Designing a minibinder for a DNA polymerase beta domain protein

The target is a region of a DNA polymerase beta domain protein from Alicyclobacillaceae.

Target sequence: MVYTADQVNQAVQEYLEKTLPSAPDIEEVWLFGSYANGTPHENSDIDLAVVSPRFAEDYPAAVSALAKAVWDIEAPIQIHGFTREDFETEILGAEIRRTGKCVYKRH

Starting binder, 85 residues: MSEKEKKFKLFLKETKVKIRNLKKLLKKAKSNKEKRKIYRIMFSLLSNVISRAKVLVKEGMDDDILKKLKEEFKETEREYFEVSQ

The predicted pose of the binder on its target:
């Protein structure tokens, strides 16, 4: 199934609503990949980059914790974790900032 | 087997192909930094398929696949920590 832009936005907002209350250290969330670029196909994931300092301490535990809400959402969300430093310095982080959409930014 | 379970098993098969290809890249990686990036993608893929499996197990799917996926996640964690020392 290819999700519409409204369905993608609804899924992203549900993820943020379920996740942010218990994860105040999230600095930014970005939609990237085929749904951000307008090239989705039947098996495309909804790719979310999550920027948080927790990924510096225990990356597997952090990604598991921040993917918890995905278990209850009927959309193919994929969580990709970054520290601020890695998001700013890695080639993938630069591509996400160039072609993606910031869907949440902590003030 | 339900339609939801059939779709999940196709998704799992596709995910396993992606993980197999990432394991080939691990063998070619020249640095622990490159290996850690590859493992991070593997964690993303495994977390997504585990999240789907958990929903289906709650709906009555047998939990053997979920147990195997969780074991693979733990094994991947051990490998990741070895290159993060």
């Amino acid at each position: 199934m290819v999700y519409t832009a409204d369905q993608v936005n609804q899924a992203v907002q549900e993820y943020l609503e379920k996740t942010l209350p218990s994860a105040p250290d999230i600095e930014e969330v970005w939609l990237f990949g085929s749904y951000a670029n307008g090239t989705p196909h039947e098996n495309s994931d909804i790719d979310l980059a999550v920027v948080s300092p927790r990924f510096a301490e225990d990356y597997p535990a952090a990604v598991s914790a921040l993917a918890k809400a995905v278990w209850d959402i009927e959309a193919p969300i994929q969580i990709h974790g970054f520290t601020r430093e890695d998001f700013e310095t890695e080639i993938l982080g630069a591509e996400i900032r160039r072609t993606g959409k910031c869907v949440y930014k902590r003030h | 087997m339900s339609e939801k379970e059939k779709k999940f098993k196709l998704f799992l098969k596709e995910t396993k192909v992606k993980i197999r290809n990432l394991k080939k890249l691990l063998k070619k990686a020249k640095s622990n930094k490159e290996k850690r990036k590859i493992y991070r993608i593997m964690f993303s893929l495994l977390s997504n398929v585990i999240s789907r499996a958990k929903v289906l197990v709650k709906e009555g799917m047998d939990d053997d696949i979920l147990k195997k996926l969780k074991e693979e996640f733990k094994e991947t964690e051990r490998e990741y920590f070895e290159v993060s020392q």

The target's site spans a helix running through Tyr59, Pro60, Val63 and Trp71, a strand around Gln78, and nearby acidic residues. The binder meets it mainly with helices 2 and 3. All structures and binding changes here are computed, not measured. Each round edits the current lead, initially the starting binder.

1. What do E14N and F43L do? Prediction: affinity increases, and both carry forward. On binder helix 1, Asn14 settles against target Asn43, which Glu14 only grazed. On helix 2, the smaller Leu43 keeps phenylalanine's contact with target Tyr59 and Pro60. Either edit could be responsible.

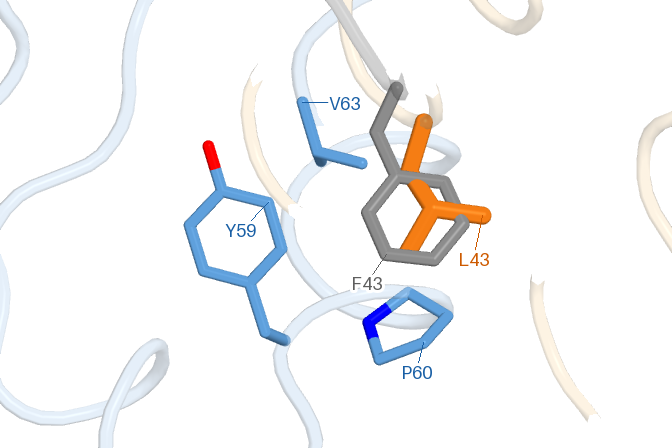
F43L beside target Tyr59, Pro60 and Val63, with the old side chain gray, the new one orange and target residues blue. The close-ups each come from a single predicted structure, whose polar contacts are dashed; the discussion ignores those that don't recur across predictions.

2. How do N14T, S44I, S47K and K58M fare? Prediction: affinity decreases sharply, and no reliable binding arrangement emerges. In the lead's helix 2, Ser44 hydrogen-bonds to target Tyr59 and Ser47 rests against target Val63. Larger side chains may crowd these spots, though no edit is isolated.

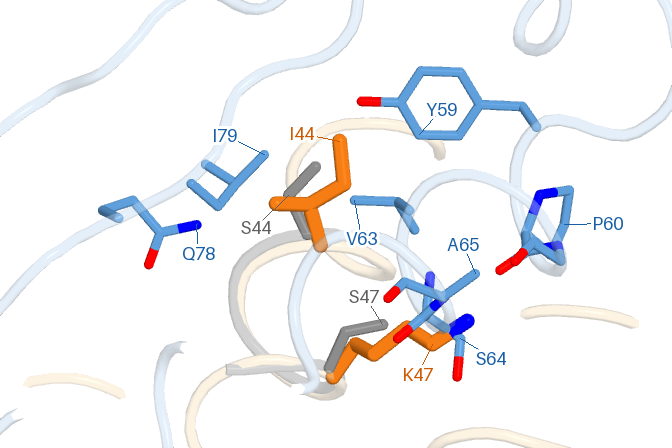
S44I and S47K, overlaid on the lead's pose, near target Tyr59, Val63 and Gln78.

3. What about K18R, R40K, E77S and F81Y? Prediction: affinity increases, giving a new lead. Binder Arg18 preserves a salt bridge to target Asp45, while Lys40 switches its bridge from target Glu90 to Asp86. On helix 3, Ser77 removes a negative charge near target Asp58, and Tyr81's hydroxyl hydrogen-bonds to that aspartate. Both plausibly suit this acidic edge.

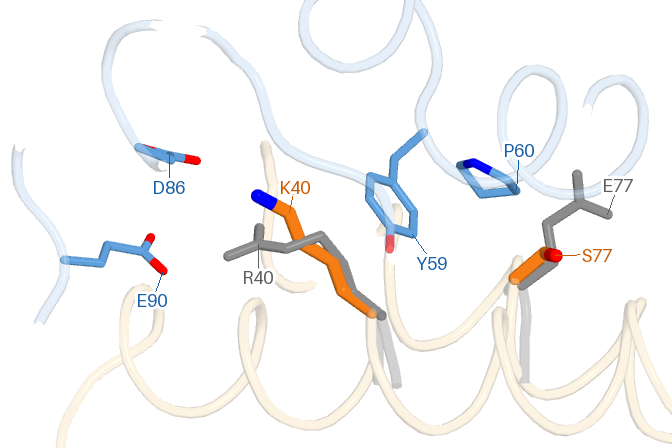
R40K and E77S with target Tyr59, Pro60, Asp86 and Glu90.

4. What follows from R18L, S47G, R52E and Y81F? Prediction: a large decrease in affinity, with the binder's placement uncertain. The edits remove the groups through which binder Arg18 pairs with target Asp45, Tyr81 bonds to target Asp58, and Arg52 bonds to the target backbone. Glycine may also loosen helix 2. Their separate costs are unknown.

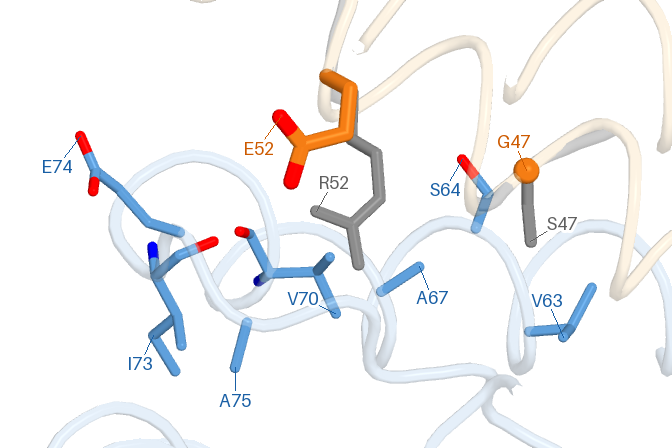
R52E and S47G, overlaid on the lead's pose, near target Val63, Val70 and Ala75.

5. How does the binder respond to K4V and F73H? Prediction: affinity decreases. Binder position 4 loses a marginal contact with target Glu74. On helix 3, His73 hydrogen-bonds to target Ser64 but gives up phenylalanine's contact with Pro60 and Val63, probably a poor trade on a nonpolar patch.

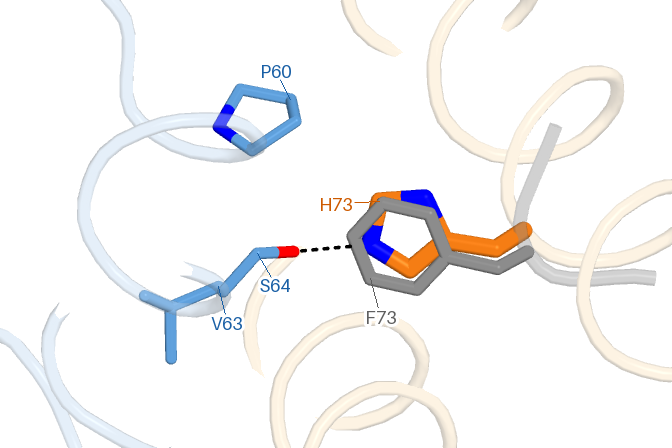
F73H with target Pro60, Val63 and Ser64.

6. What comes of K37R, F73I, S77Y and Y81F? Prediction: affinity decreases steeply. Binder Arg37 gains a salt bridge to target Glu90, but Ile73 scarcely reaches target Pro60, and Phe81 loses steady contact, including the bond to target Asp58. Tyr77 still meets Pro60. A weakened hold by helix 3 may outweigh the gain.

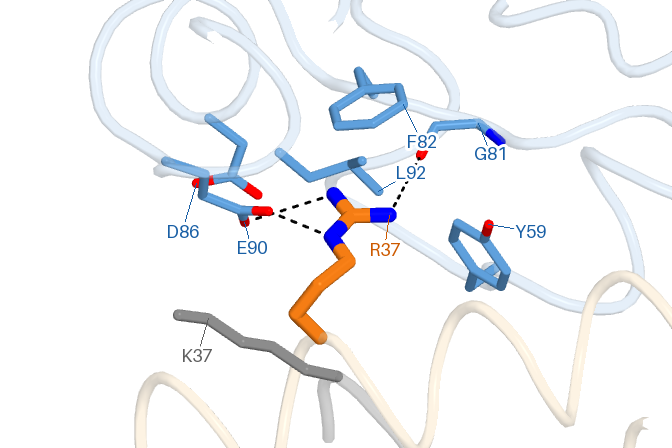
K37R with target Gly81, Phe82, Glu90 and Leu92.

7. Where do N48D and R52Q lead? Prediction: to a large decrease in affinity. On helix 2, Asp48 keeps the hydrogen bond to target Gln78, but brings negative charge to an acidic site. The shorter Gln52 loses arginine's backbone bonds to target Ala75 and Ile77 and only brushes Val70. Either change could matter.

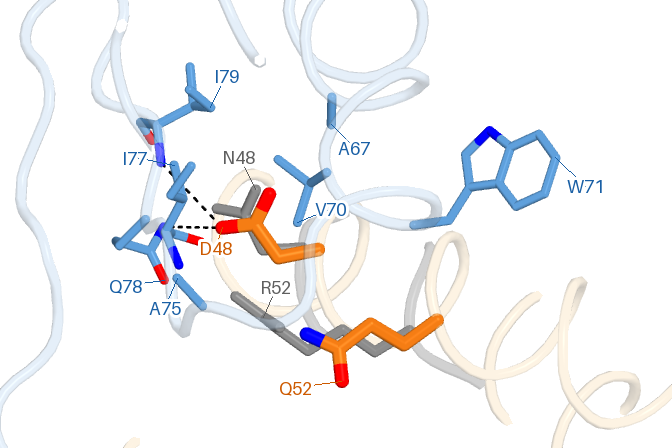
N48D and R52Q with target Val70, Ala75, Ile77 and Gln78.

8. What is the effect of S47A and S51A? Prediction: affinity increases, and both join the lead. Binder Ala47 stays against target Val63, while Ala51 gives up a backbone bond to target Ala67 and sits lightly beside Trp71. Alanine favors helices and has no hydroxyl to bury, which may explain the gain despite that lost bond.

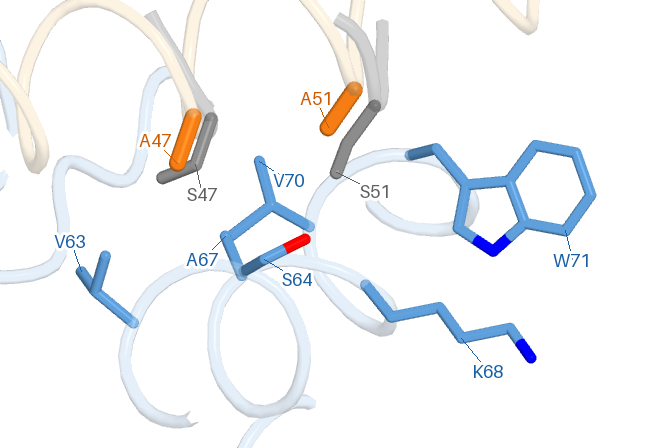
S47A and S51A with target Val63, Ala67 and Trp71.

9. How do K37L and L43F compare with the lead? Prediction: affinity decreases. Binder position 37 remains at the fringe of target Glu90. Phe43 meets target Tyr59 and Pro60 as leucine did, but binder Lys40, Ala47 and Asn48 each lose contacts. The ring may nudge helix 2 out of place.

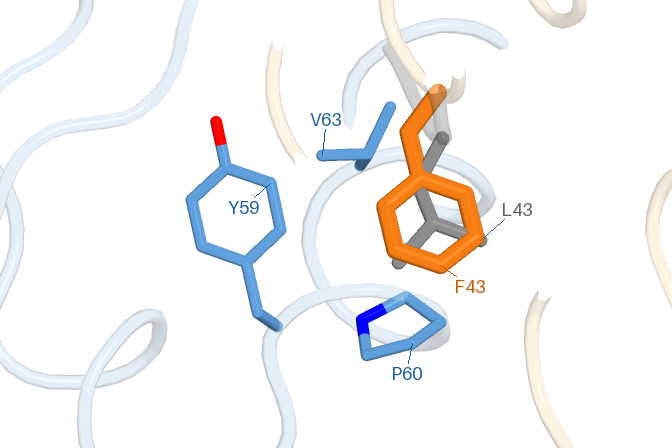
L43F with target Tyr59, Pro60 and Val63.

10. What does Y80M do? Prediction: this single edit decreases affinity greatly. On helix 3, Tyr80 lies against target Tyr59 and Pro60, whereas methionine reaches only Pro60. Binder Tyr81 also eases away from target Asp58. A broad, rigid ring seems to cover this patch better than a flexible chain.

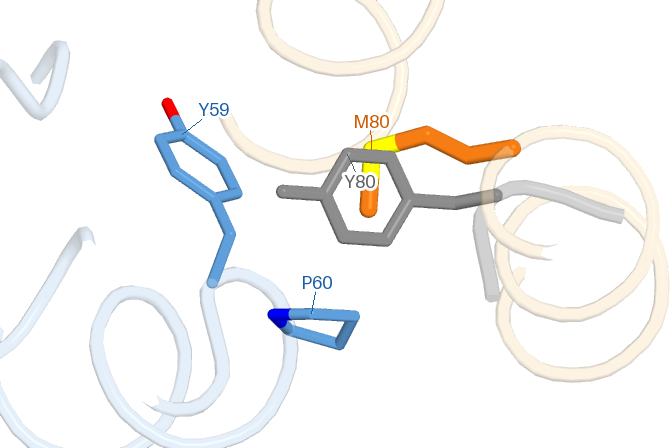
Y80M with target Tyr59 and Pro60.

11. And L43Y? Prediction: affinity decreases drastically, leaving no dependable model of the complex. Binder Leu43 nestles against target Tyr59 and Pro60. Tyrosine adds bulk and a polar hydroxyl, so this spot probably prefers something compact and nonpolar, consistent with rounds 1 and 9.

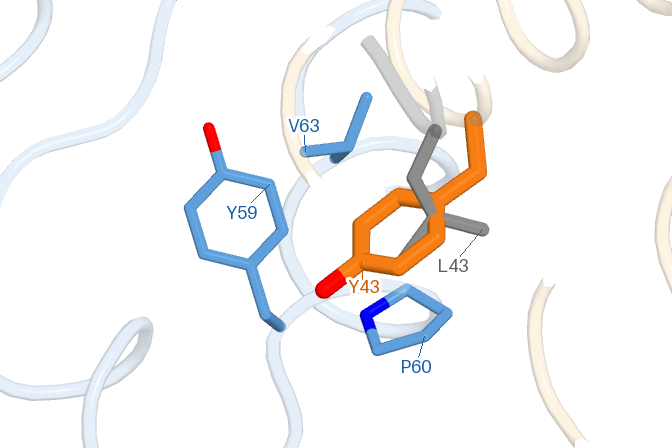
L43Y with target Tyr59, Pro60 and Val63.

12. What happens with F11K and K37V? Prediction: affinity increases, and both are kept. On helix 1, Phe11 only skimmed target Asp45 and Gln78; lysine forms a salt bridge with the former and a hydrogen bond with the latter. Binder position 37 stays peripheral, so Lys11 is the likelier contributor, though it is not isolated here.

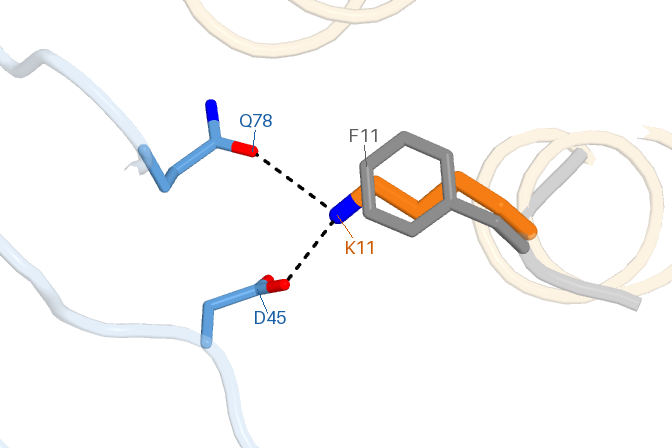
F11K with target Asp45 and Gln78.

13. How do V37K and N48Y perform? Prediction: affinity decreases. Binder Lys37 hardly engages target Glu90. Tyr48 reaches target Asp45 and lies along Pro76 to Gln78, but loses asparagine's backbone bond to Ile79. Binder Lys11 and Lys40 also lose polar contacts, suggesting that the ring disturbs the fit.

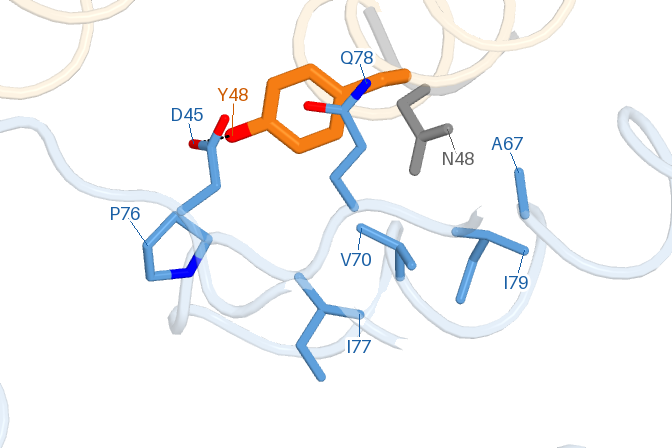
N48Y with target Asp45, Pro76, Gln78 and Ile79.

14. What does V55G change? Prediction: affinity increases, making this the current lead. Valine on helix 2 pressed against target Trp71, which glycine only grazes. Binder Asn48 gains hydrogen bonds to target Gln78 and the Ile77 backbone. Removing bulk may let the helix seat better, despite glycine's usual cost to helix stability.

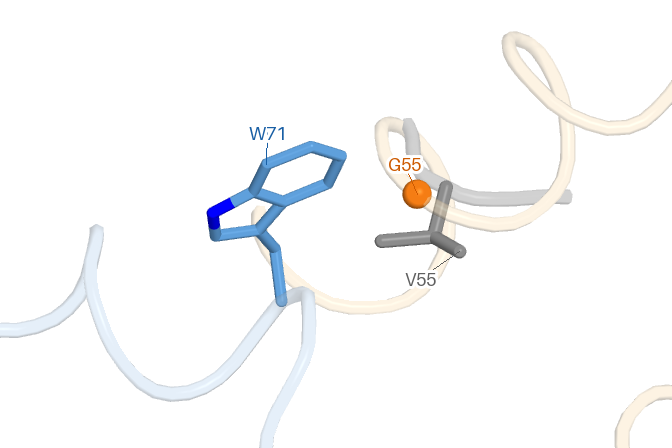
V55G beside target Trp71.

15. What results from K11D? Prediction: a decrease in affinity. Binder position 11 loses its salt bridge to target Asp45 and its bond to Gln78, and now sets a negative charge beside Asp45. This isolated reversal supports a preference for positive charge here.

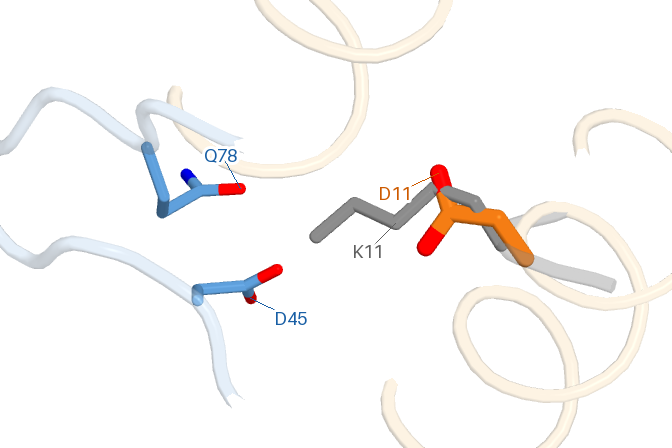
K11D with target Asp45 and Gln78.

16. How does A51L fare? Prediction: affinity decreases. Leucine makes fuller contact than alanine with target Ala67, Lys68 and Trp71, yet binder Asn48 and Arg52 lose backbone bonds to the target strand. The added bulk may prop helix 2 away.

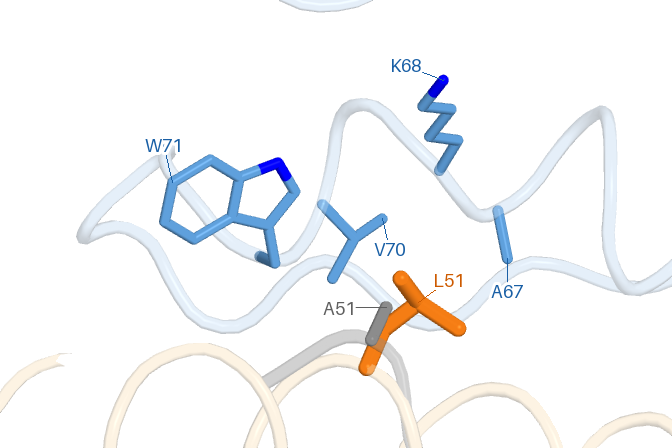
A51L with target Ala67, Lys68, Val70 and Trp71.

17. What is the outcome of R52L? Prediction: affinity is essentially unchanged, so the lead stands. Binder Arg52 bonds to the backbone of target Val70, Ile73, Ala75 and Ile77. Leucine instead rests against Val70 and Trp71, while helix 1 gains contacts. These may compensate, so losing arginine's bonds need not explain rounds 4 and 7.

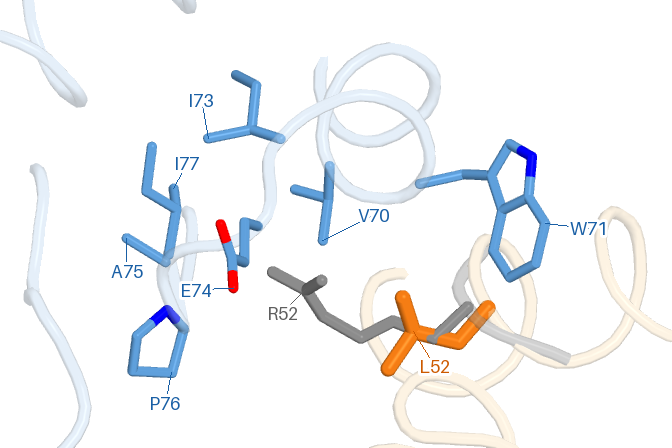
R52L with target Val70, Trp71, Ala75 and Ile77.

The best design comes from round 14, with predicted affinity far above the start and a confidently modelled interface. It carries F11K, E14N, K18R, K37V, R40K, F43L, S47A, S51A, V55G, E77S and F81Y.

Final sequence: MSEKEKKFKLKLKNTKVRIRNLKKLLKKAKSNKEKRVIYKIMLSLLANVIARAKGLVKEGMDDDILKKLKEEFKETSREYYEVSQ

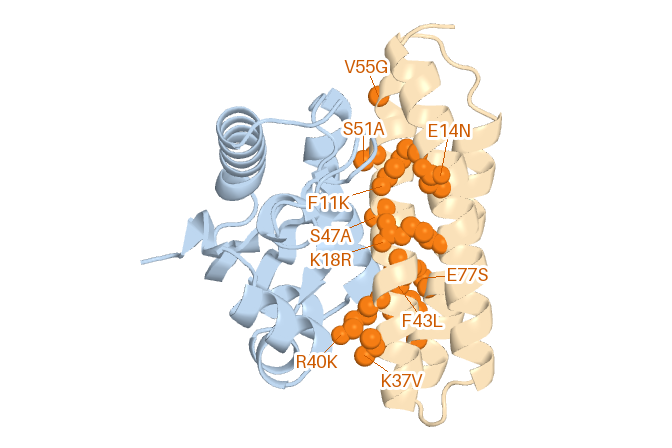
The final complex, with the target pale blue, the binder pale orange and side chains that differ from the start as orange spheres.

Around target Tyr59, Pro60 and Val63, the predictions favor nonpolar cover: a compact leucine at binder position 43 and rings at 73 and 80. Along the target helix toward Trp71, they favor small binder residues, namely Ala47, Ala51 and Gly55. Binder Ser44 and Asn48 supply hydrogen bonds around target Gln78, while position 52 accepts arginine or leucine.

At the acidic rim, the favored design sets binder Lys11 and Arg18 against target Asp45, Lys40 against Asp86 and Glu90, and Tyr81 against Asp58. The predictions argue against negative charge at binder position 11, tyrosine at 43, extra bulk at 51 and replacing Tyr80's ring with methionine. Evidence at the other positions is less certain, since it rests mostly on grouped edits.